Target, caltractin: MAVCCREAFDLFDTDGSGTIDIRELKVAMRALGFEPKKEEIRKLMTDLDKDGSGVMDYEEFLSVMTSKMGERDSREEILKAFRLFDDDETGKISLKNLKRVAKELGENITDEELQEMIDEADRDGDGEVSEEEFFRIMKKTTLF

Starting minibinder: QPPLIWMMLLLRLLFRELIKSIDDEEEKEKLKKEFEEVRKKSPGSISKQVLLYAKILAQQKNPKFRYLYVRIQLFFKNQ

Structure prediction before any mutation:
């Protein structure tokens, strides 16, 4: 869960005090692959510096990073991923789409395994994966 | 495991898109070889493949790939 966040925090906690300067937040977020906007950074720094200390501990840092990892703005990225699977632009990911993807990538995935992928994601039972169903499965994987 | 297969296929598709964006043919071929070696090193382990693919992508200095790698590590930590 927090291993990569711990390593990122430790890089900025150079004196081993268990705290880092909140002004390092932008750099720390970028090291973990985020590109926060200036408004986002300012709001986060204000929320973190309630006591005026100018530092944050690991729990506060983890809380911020966990929130950003679950941010709803990632929906656009999930839709881009969806379009990679829905290569015929039907609006749904079908078994046909998955078979084509696996074949093009040279993956040795059985038809049964591909059907299981659809069955797990398909809540309404239409045999295909909608954008909302794809969103749900992507959240299960924590990729987005 | 269906979530692992979704993750593996997505990483493979993201790699294919990354390759399209690279102009330097030597860099392209180096990355293609690294990606192909993953299947040779881990032919029966989708989870190992997922981690290795994500690691290669994260080395490309695109912040989104580093973020993706962190999330994948968290996924396996929580199993």
């Amino acid at each position: 869960m927090a291993v990569c966040c711990r390593e990122a925090f430790d890089l900025f906690d150079t004196d081993g005090s268990g705290t880092i300067d909140i002004r390092e937040l932008k750099v720390a977020m970028r090291a973990l692959g985020f590109e926060p906007k200036k408004e986002e950074i300012r709001k986060l720094m204000t929320d973190l510096d309630k006591d005026g200390s100018g530092v944050m501990d690991y729990e506060e840092f983890l809380s911020v990073m966990t929130s950003k990892m679950g941010e709803r703005d990632s929906r656009e990225e999930i839709l881009k991923a969806f379009r990679l699977f829905d290569d015929d632009e039907t609006g749904k990911i079908s078994l046909k789409n998955l078979k084509r993807v696996a074949k093009e990538l040279g993956e040795n995935i059985t038809d049964e395994e591909l059907q299981e992928m659809i069955d797990e994601a398909d809540r309404d039972g239409d045999g295909e994966v909608s954008e909302e169903e794809f969103f749900r499965i992507m959240k299960k994987t924590t990729l987005f | 495991q269906p979530p692992l297969i979704w993750m593996m296929l997505l990483l493979r598709l993201l790699f294919r898109e990354l390759i399209k964006s690279i102009d330097d043919e030597e860099e392209k071929e180096k990355l293609k070889k690294e990606f192909e070696e993953v299947r040779k090193k881990s032919p029966g382990s989708i989870s190992k493949q997922v981690l290795l693919y994500a690691k290669i992508l994260a080395q490309q200095k695109n912040p989104k790939f580093r973020y993706l790698y962190v999330r994948i590590q968290l996924f396996f930590k929580n199993q």

The binder's first helix lies in a hydrophobic groove lined by target Phe85, Leu98, Leu105, Met117 and Phe134, with glutamates along the rim. Its fourth helix meets target Met69 and the C-terminal tail, Thr141 to Phe144. All structures and binding effects here are computed, not measured. Each design is compared with the working design, the best one so far.

## Design 1: R71T

Is the R71T variant a weaker or stronger partner for the target?

Prediction: Weaker, it appears. In helix 4, binder Arg71 hydrogen-bonds to the backbone of target Met69, Thr142 and Phe144. The much shorter threonine keeps only a main-chain bond to Thr142 and contact with Leu143, probably loosening the hold on the tail. Arg71 stays.

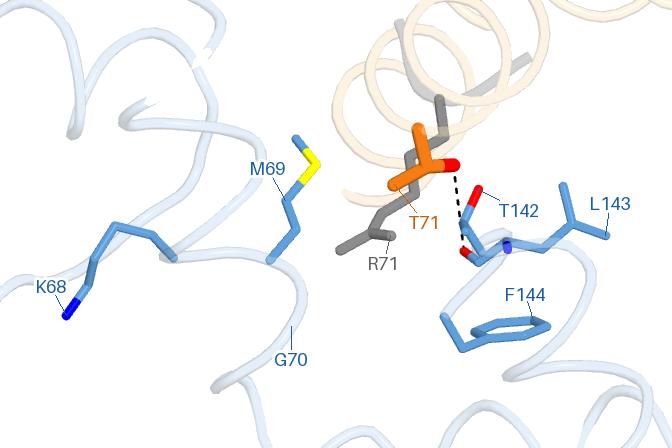
R71T beside target Met69 and Thr142 to Phe144, with the old side chain gray, the new one orange and target residues blue. Throughout, dashed lines are the polar contacts of just the one model drawn; a bond that most other predictions lack is treated as absent in the text.

## Design 2: I5L and W6M

Describe how the I5L/W6M variant binds compared with the working design.

Prediction: It is expected to bind more weakly. In helix 1, binder Trp6 fills a pocket of target Phe85, Ile93, Leu98, Met117, Val129, Phe134 and Ile137, and hydrogen-bonds to the Met117 backbone. Methionine loses that bond and reaches only Phe85, Met117 and Phe134, while I5L gives up target Ile109. An underfilled pocket is plausible, but either edit could contribute. Both are dropped.

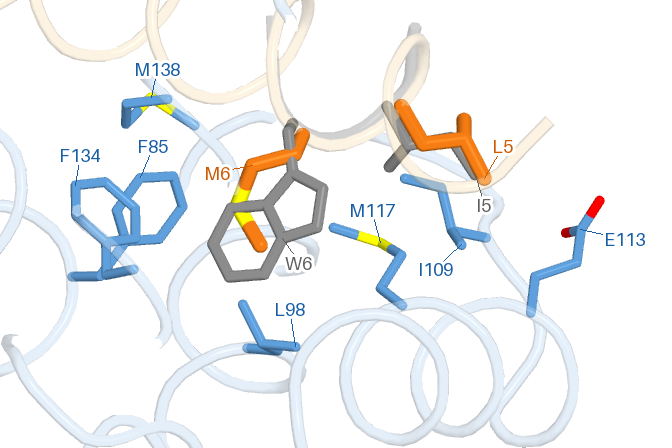
I5L and W6M among target Phe85, Leu98, Ile109, Met117 and Phe134.

## Design 3: W6H

Does W6H give better affinity than the working design has?

Prediction: No, far poorer predicted affinity. The variant cannot be placed reliably on the target, so its contacts are unknown. Histidine is smaller and more polar than tryptophan, and presumably a poor match for this deep, oily pocket. Trp6 stays.

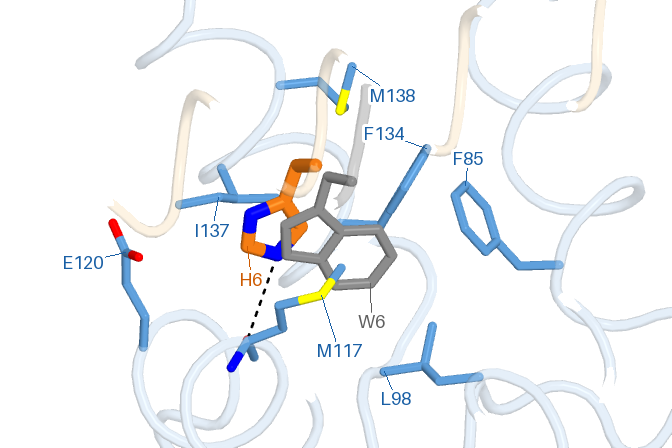
W6H with target Phe85, Leu98, Met117 and Phe134.

## Design 4: Y67W

Rate Y67W: helps, hurts, or neutral?

Prediction: Neutral. Binder Tyr67, in helix 4, rests against target Phe34 and Met69. Tryptophan keeps Met69 and exchanges Phe34 for Leu32, suggesting that this patch accepts either aromatic side chain. The edit is not carried forward.

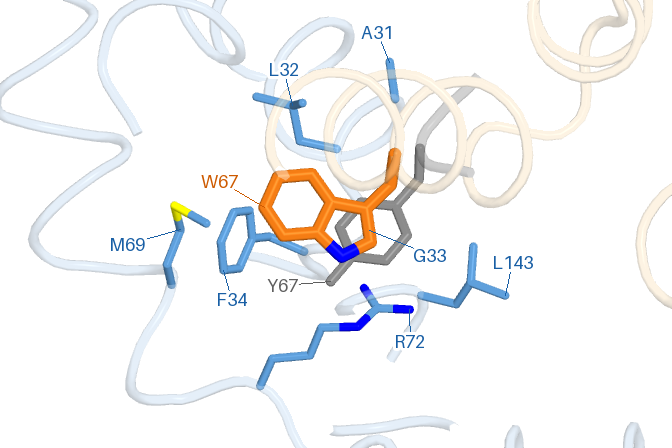
Y67W near target Leu32, Phe34 and Met69.

## Design 5: L13I

Is the L13I variant a weaker or stronger partner?

Prediction: Weaker, as modelled. Both side chains touch target Leu84, Phe85, Val101 and Leu105. Nearby, however, binder Trp6 loses target Val129, and binder Leu10 loses target Ala81 and Phe85. Isoleucine branches closer to the backbone, which may shift how helix 1 sits in the groove. Leu13 stays.

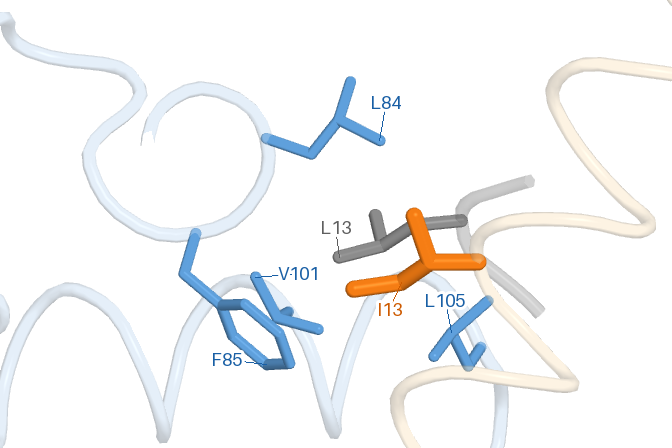
L13I against target Leu84, Phe85, Val101 and Leu105.

## Design 6: L10F and R39A

How does the L10F/R39A variant bind compared with the working design?

Prediction: It is expected to bind about as well. Binder Phe10 keeps leucine's contacts with target Ala81, Phe85 and Phe144 and adds Leu143. In helix 2, R39A removes a salt bridge to target Glu107 and hydrogen bonds to the Leu105 and Gly106 backbone. A gain may offset a loss, or both may matter little. Neither edit is kept.

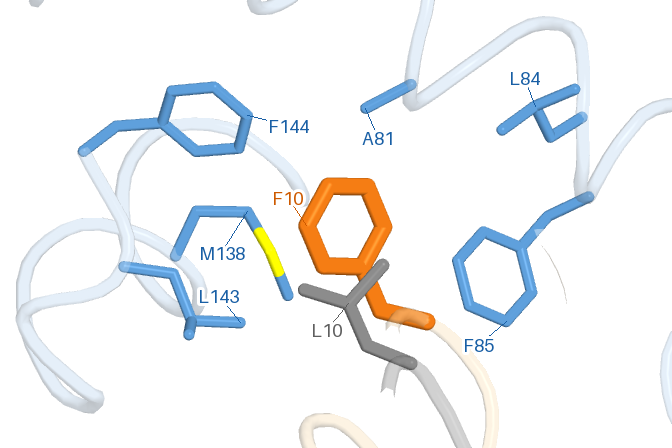
L10F among target Ala81, Phe85, Leu143 and Phe144.

## Design 7: M8Y and R12K

Do M8Y and R12K give the binder better affinity?

Prediction: No, about equal computed affinity. Binder Tyr8 touches target Glu107, as methionine does, and adds a hydrogen bond to it. Binder Lys12 preserves arginine's salt bridge to that glutamate but loses the bond to the target's Leu105 backbone. Binder Tyr67 also leaves target Met69. The rim seems to tolerate different polar arrangements, and neither edit is adopted.

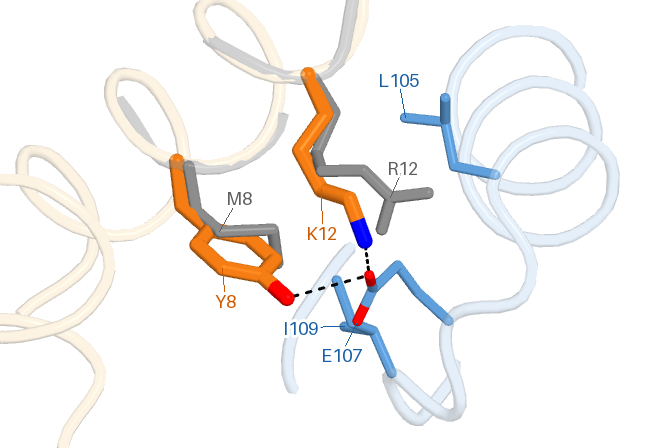
M8Y and R12K beside target Leu105, Glu107 and Ile109.

## Design 8: W6M and L9R

Rate W6M with L9R: helps, hurts, or neutral?

Prediction: Hurts badly, and no reliable bound arrangement emerges. In the working design, binder Leu9 lies against target Phe85, Ile109 and Met117. Arginine would bury a charge there just as methionine shrinks the neighboring anchor. Both changes are plausibly costly, though their effects cannot be separated. Both are dropped.

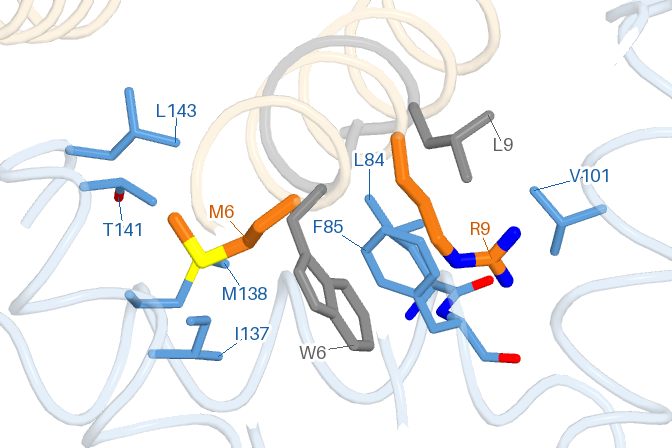
W6M and L9R laid onto the earlier design's pose, near target Leu84, Phe85, Val101 and Met138.

## Design 9: R39K and I72V

Is the R39K/I72V variant a weaker or stronger partner?

Prediction: Stronger, it appears. Binder Lys39 retains the salt bridge to target Glu107 without arginine's bonds to the target backbone. In helix 4, binder Val72 only grazes target Leu143, where isoleucine makes steady contact, and binder Pro3 leaves target Glu120. These losses do not explain the gain, and neither edit can be credited alone. Both enter the working design.

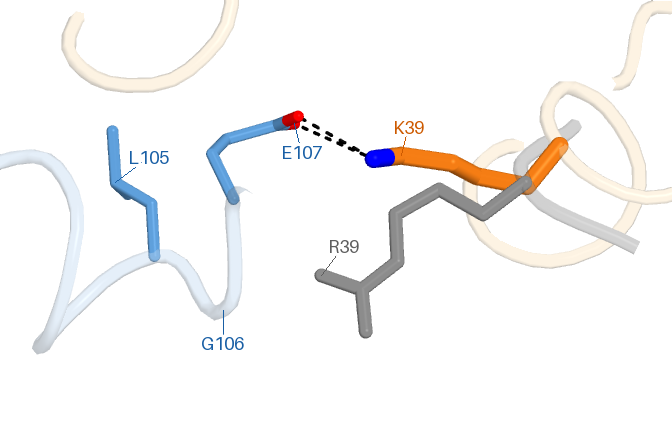
R39K beside target Leu105, Gly106 and Glu107.

## Design 10: R16K

Describe how the R16K variant binds compared with the working design.

Prediction: Its modelled binding is much the same. In helix 1, binder Lys16 keeps arginine's salt bridge to target Glu104 and also leans on Glu104 and Leu105. Either positive side chain seems to serve at this acidic edge. Arg16 stays.

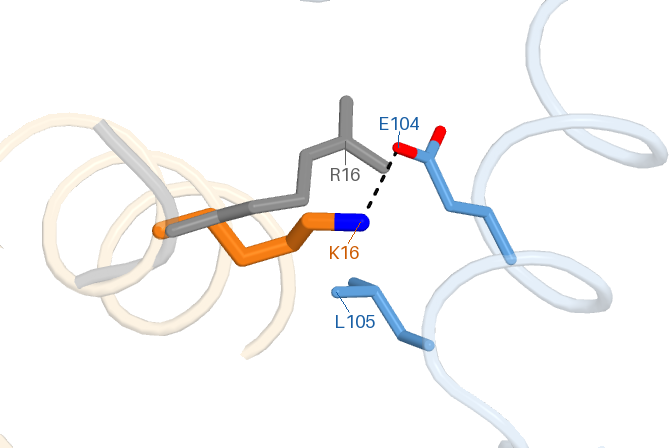
R16K next to target Glu104 and Leu105.

## Design 11: R12K and F76H

Do R12K and F76H improve on the working design's affinity?

Prediction: No, predicted affinity is about equal. Here binder Lys12 retains both the salt bridge to target Glu107 and the bond to the Leu105 backbone. Binder position 76, in helix 4, has no lasting target contact as either residue, so the interface changes little. Neither edit is kept.

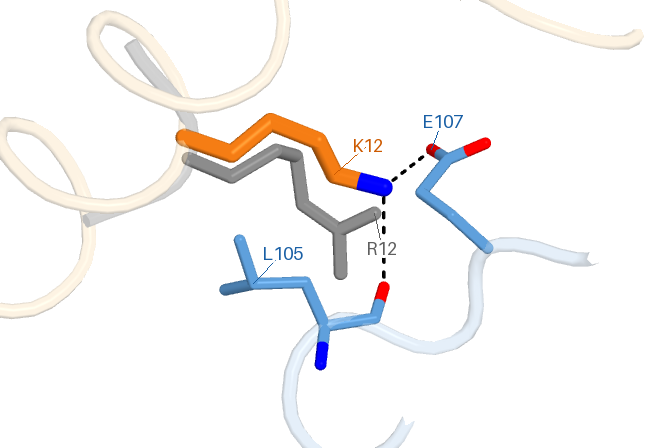
R12K with target Leu105 and Glu107.

## Design 12: L13I

Rate L13I, now alongside binder Lys39 and Val72: helps, hurts, or neutral?

Prediction: Hurts. Isoleucine keeps target Leu84, Phe85 and Val101 but loses Leu105, although binder Leu10 gains target Leu143. The details differ from Design 5, yet both suggest that side-chain shape matters here as well as hydrophobicity. Leu13 stays.

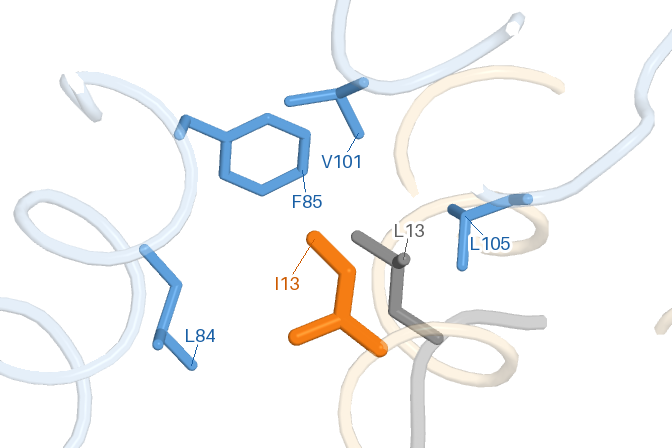
L13I among target Leu84, Phe85, Val101 and Leu105.

## Design 13: L9A

Is the L9A variant a weaker or stronger partner?

Prediction: Far weaker, as computed. Alanine still meets target Phe85 but cannot reach Ile109 or Met117. Binder Pro2 also loses target Met117, and binder Trp6 loses target Val129. The edit probably leaves a cavity, for which a new contact between binder Met8 and target Ile109 does not compensate. Leu9 stays.

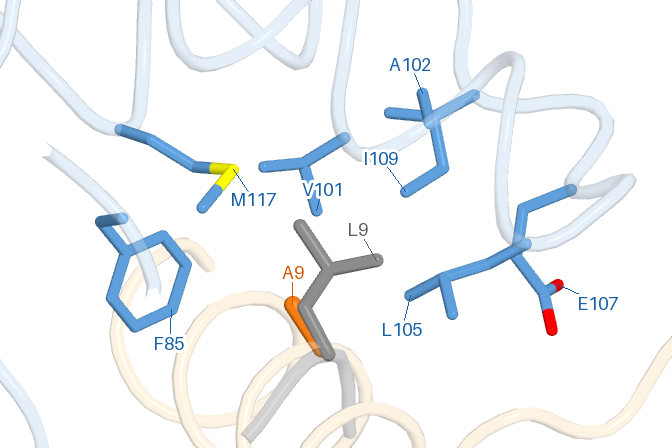
L9A facing target Phe85, Ile109 and Met117.

## Design 14: Q73N

How does the Q73N variant bind compared with the working design?

Prediction: It is expected to bind about equally. Binder Gln73, in helix 4, only brushes target Met1 and Ala2, and asparagine similarly brushes Cys4. Shortening a peripheral amide seems to matter little. The edit is set aside.

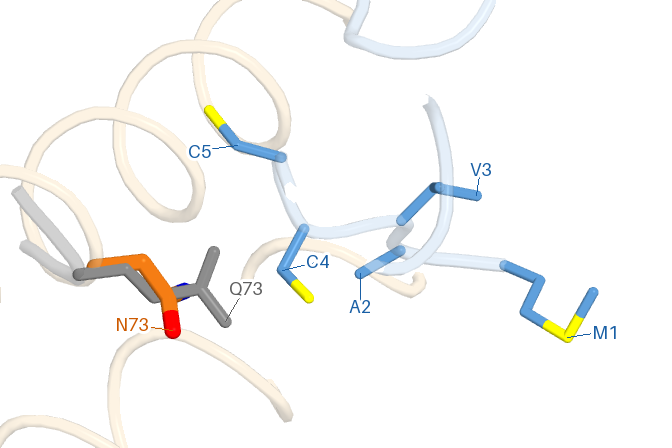
Q73N near target Met1 to Cys5.

## Design 15: P3E

Does P3E give better affinity than the working design has?

Prediction: Yes, better predicted affinity. Near the start of helix 1, binder Pro3 only skims target Ile137 and Thr141. Glutamate forms a salt bridge with target Lys140 and rests against Glu120. The new pairing may outweigh repulsion from Glu120, although helix 4 contacts also shift, with binder Lys64 losing its salt bridge to target Glu77. P3E joins the working design.

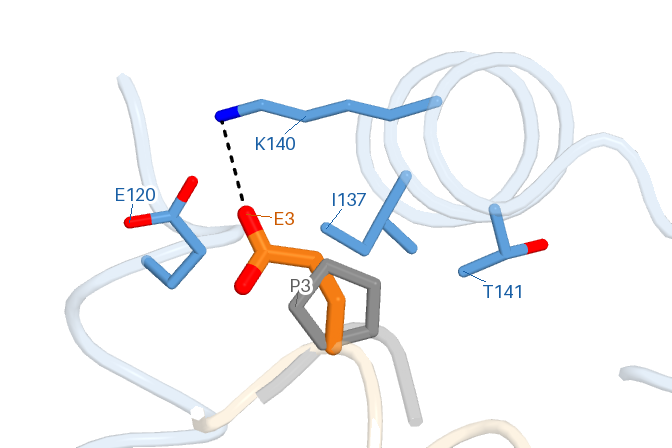
P3E beside target Glu120, Ile137, Lys140 and Thr141.

## Design 16: L10V

Rate L10V: helps, hurts, or neutral?

Prediction: Helps. Valine keeps target Phe85 and Phe144, gives up Ala81, and gains Met138 and Leu143. Binder Leu11 and Leu14 now reach target Leu143 and Phe144, respectively, and binder Lys64 regains its salt bridge, though binder Arg71 loses its bond to target Met69. The compact side chain may let the target's tail settle closer to helix 1. Bulk is not necessarily harmful, since Design 6 tolerates phenylalanine alongside R39A. L10V is kept.

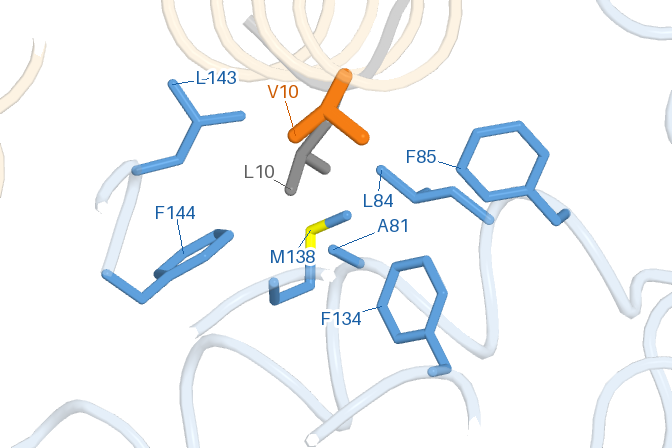
L10V among target Ala81, Phe85, Met138, Leu143 and Phe144.

## What the target wants

The overall best design carries P3E, L10V, R39K and I72V. It is predicted to bind far better than the start, with a confidently modelled interface.

Its sequence: QPELIWMMLVLRLLFRELIKSIDDEEEKEKLKKEFEEVKKKSPGSISKQVLLYAKILAQQKNPKFRYLYVRVQLFFKNQ

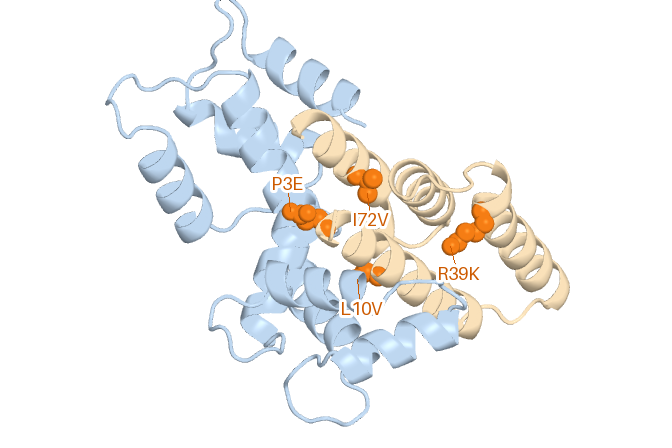
The final complex, with the target pale blue, the binder pale orange and side chains that differ from the start as orange spheres.

The predictions favor a closely fitted hydrophobic face on binder helix 1: tryptophan at position 6 for the deep pocket, leucines at 9 and 13 for the groove, and valine at 10 beside the target's tail. In helix 4, they favor the long reach of Arg71, which hydrogen-bonds to that tail's backbone.

Around this core, the favored design pairs opposite charges. Binder positions 12, 16 and 39 offer arginine or lysine to target Glu104 and Glu107, and binder Glu3 meets target Lys140. Binder positions 8, 67, 73 and 76 appear tolerant of the edits tried.

The predictions argue against shrinking binder Trp6, Leu9 or Arg71, placing isoleucine at 13, or bringing polar or charged side chains into the hydrophobic core.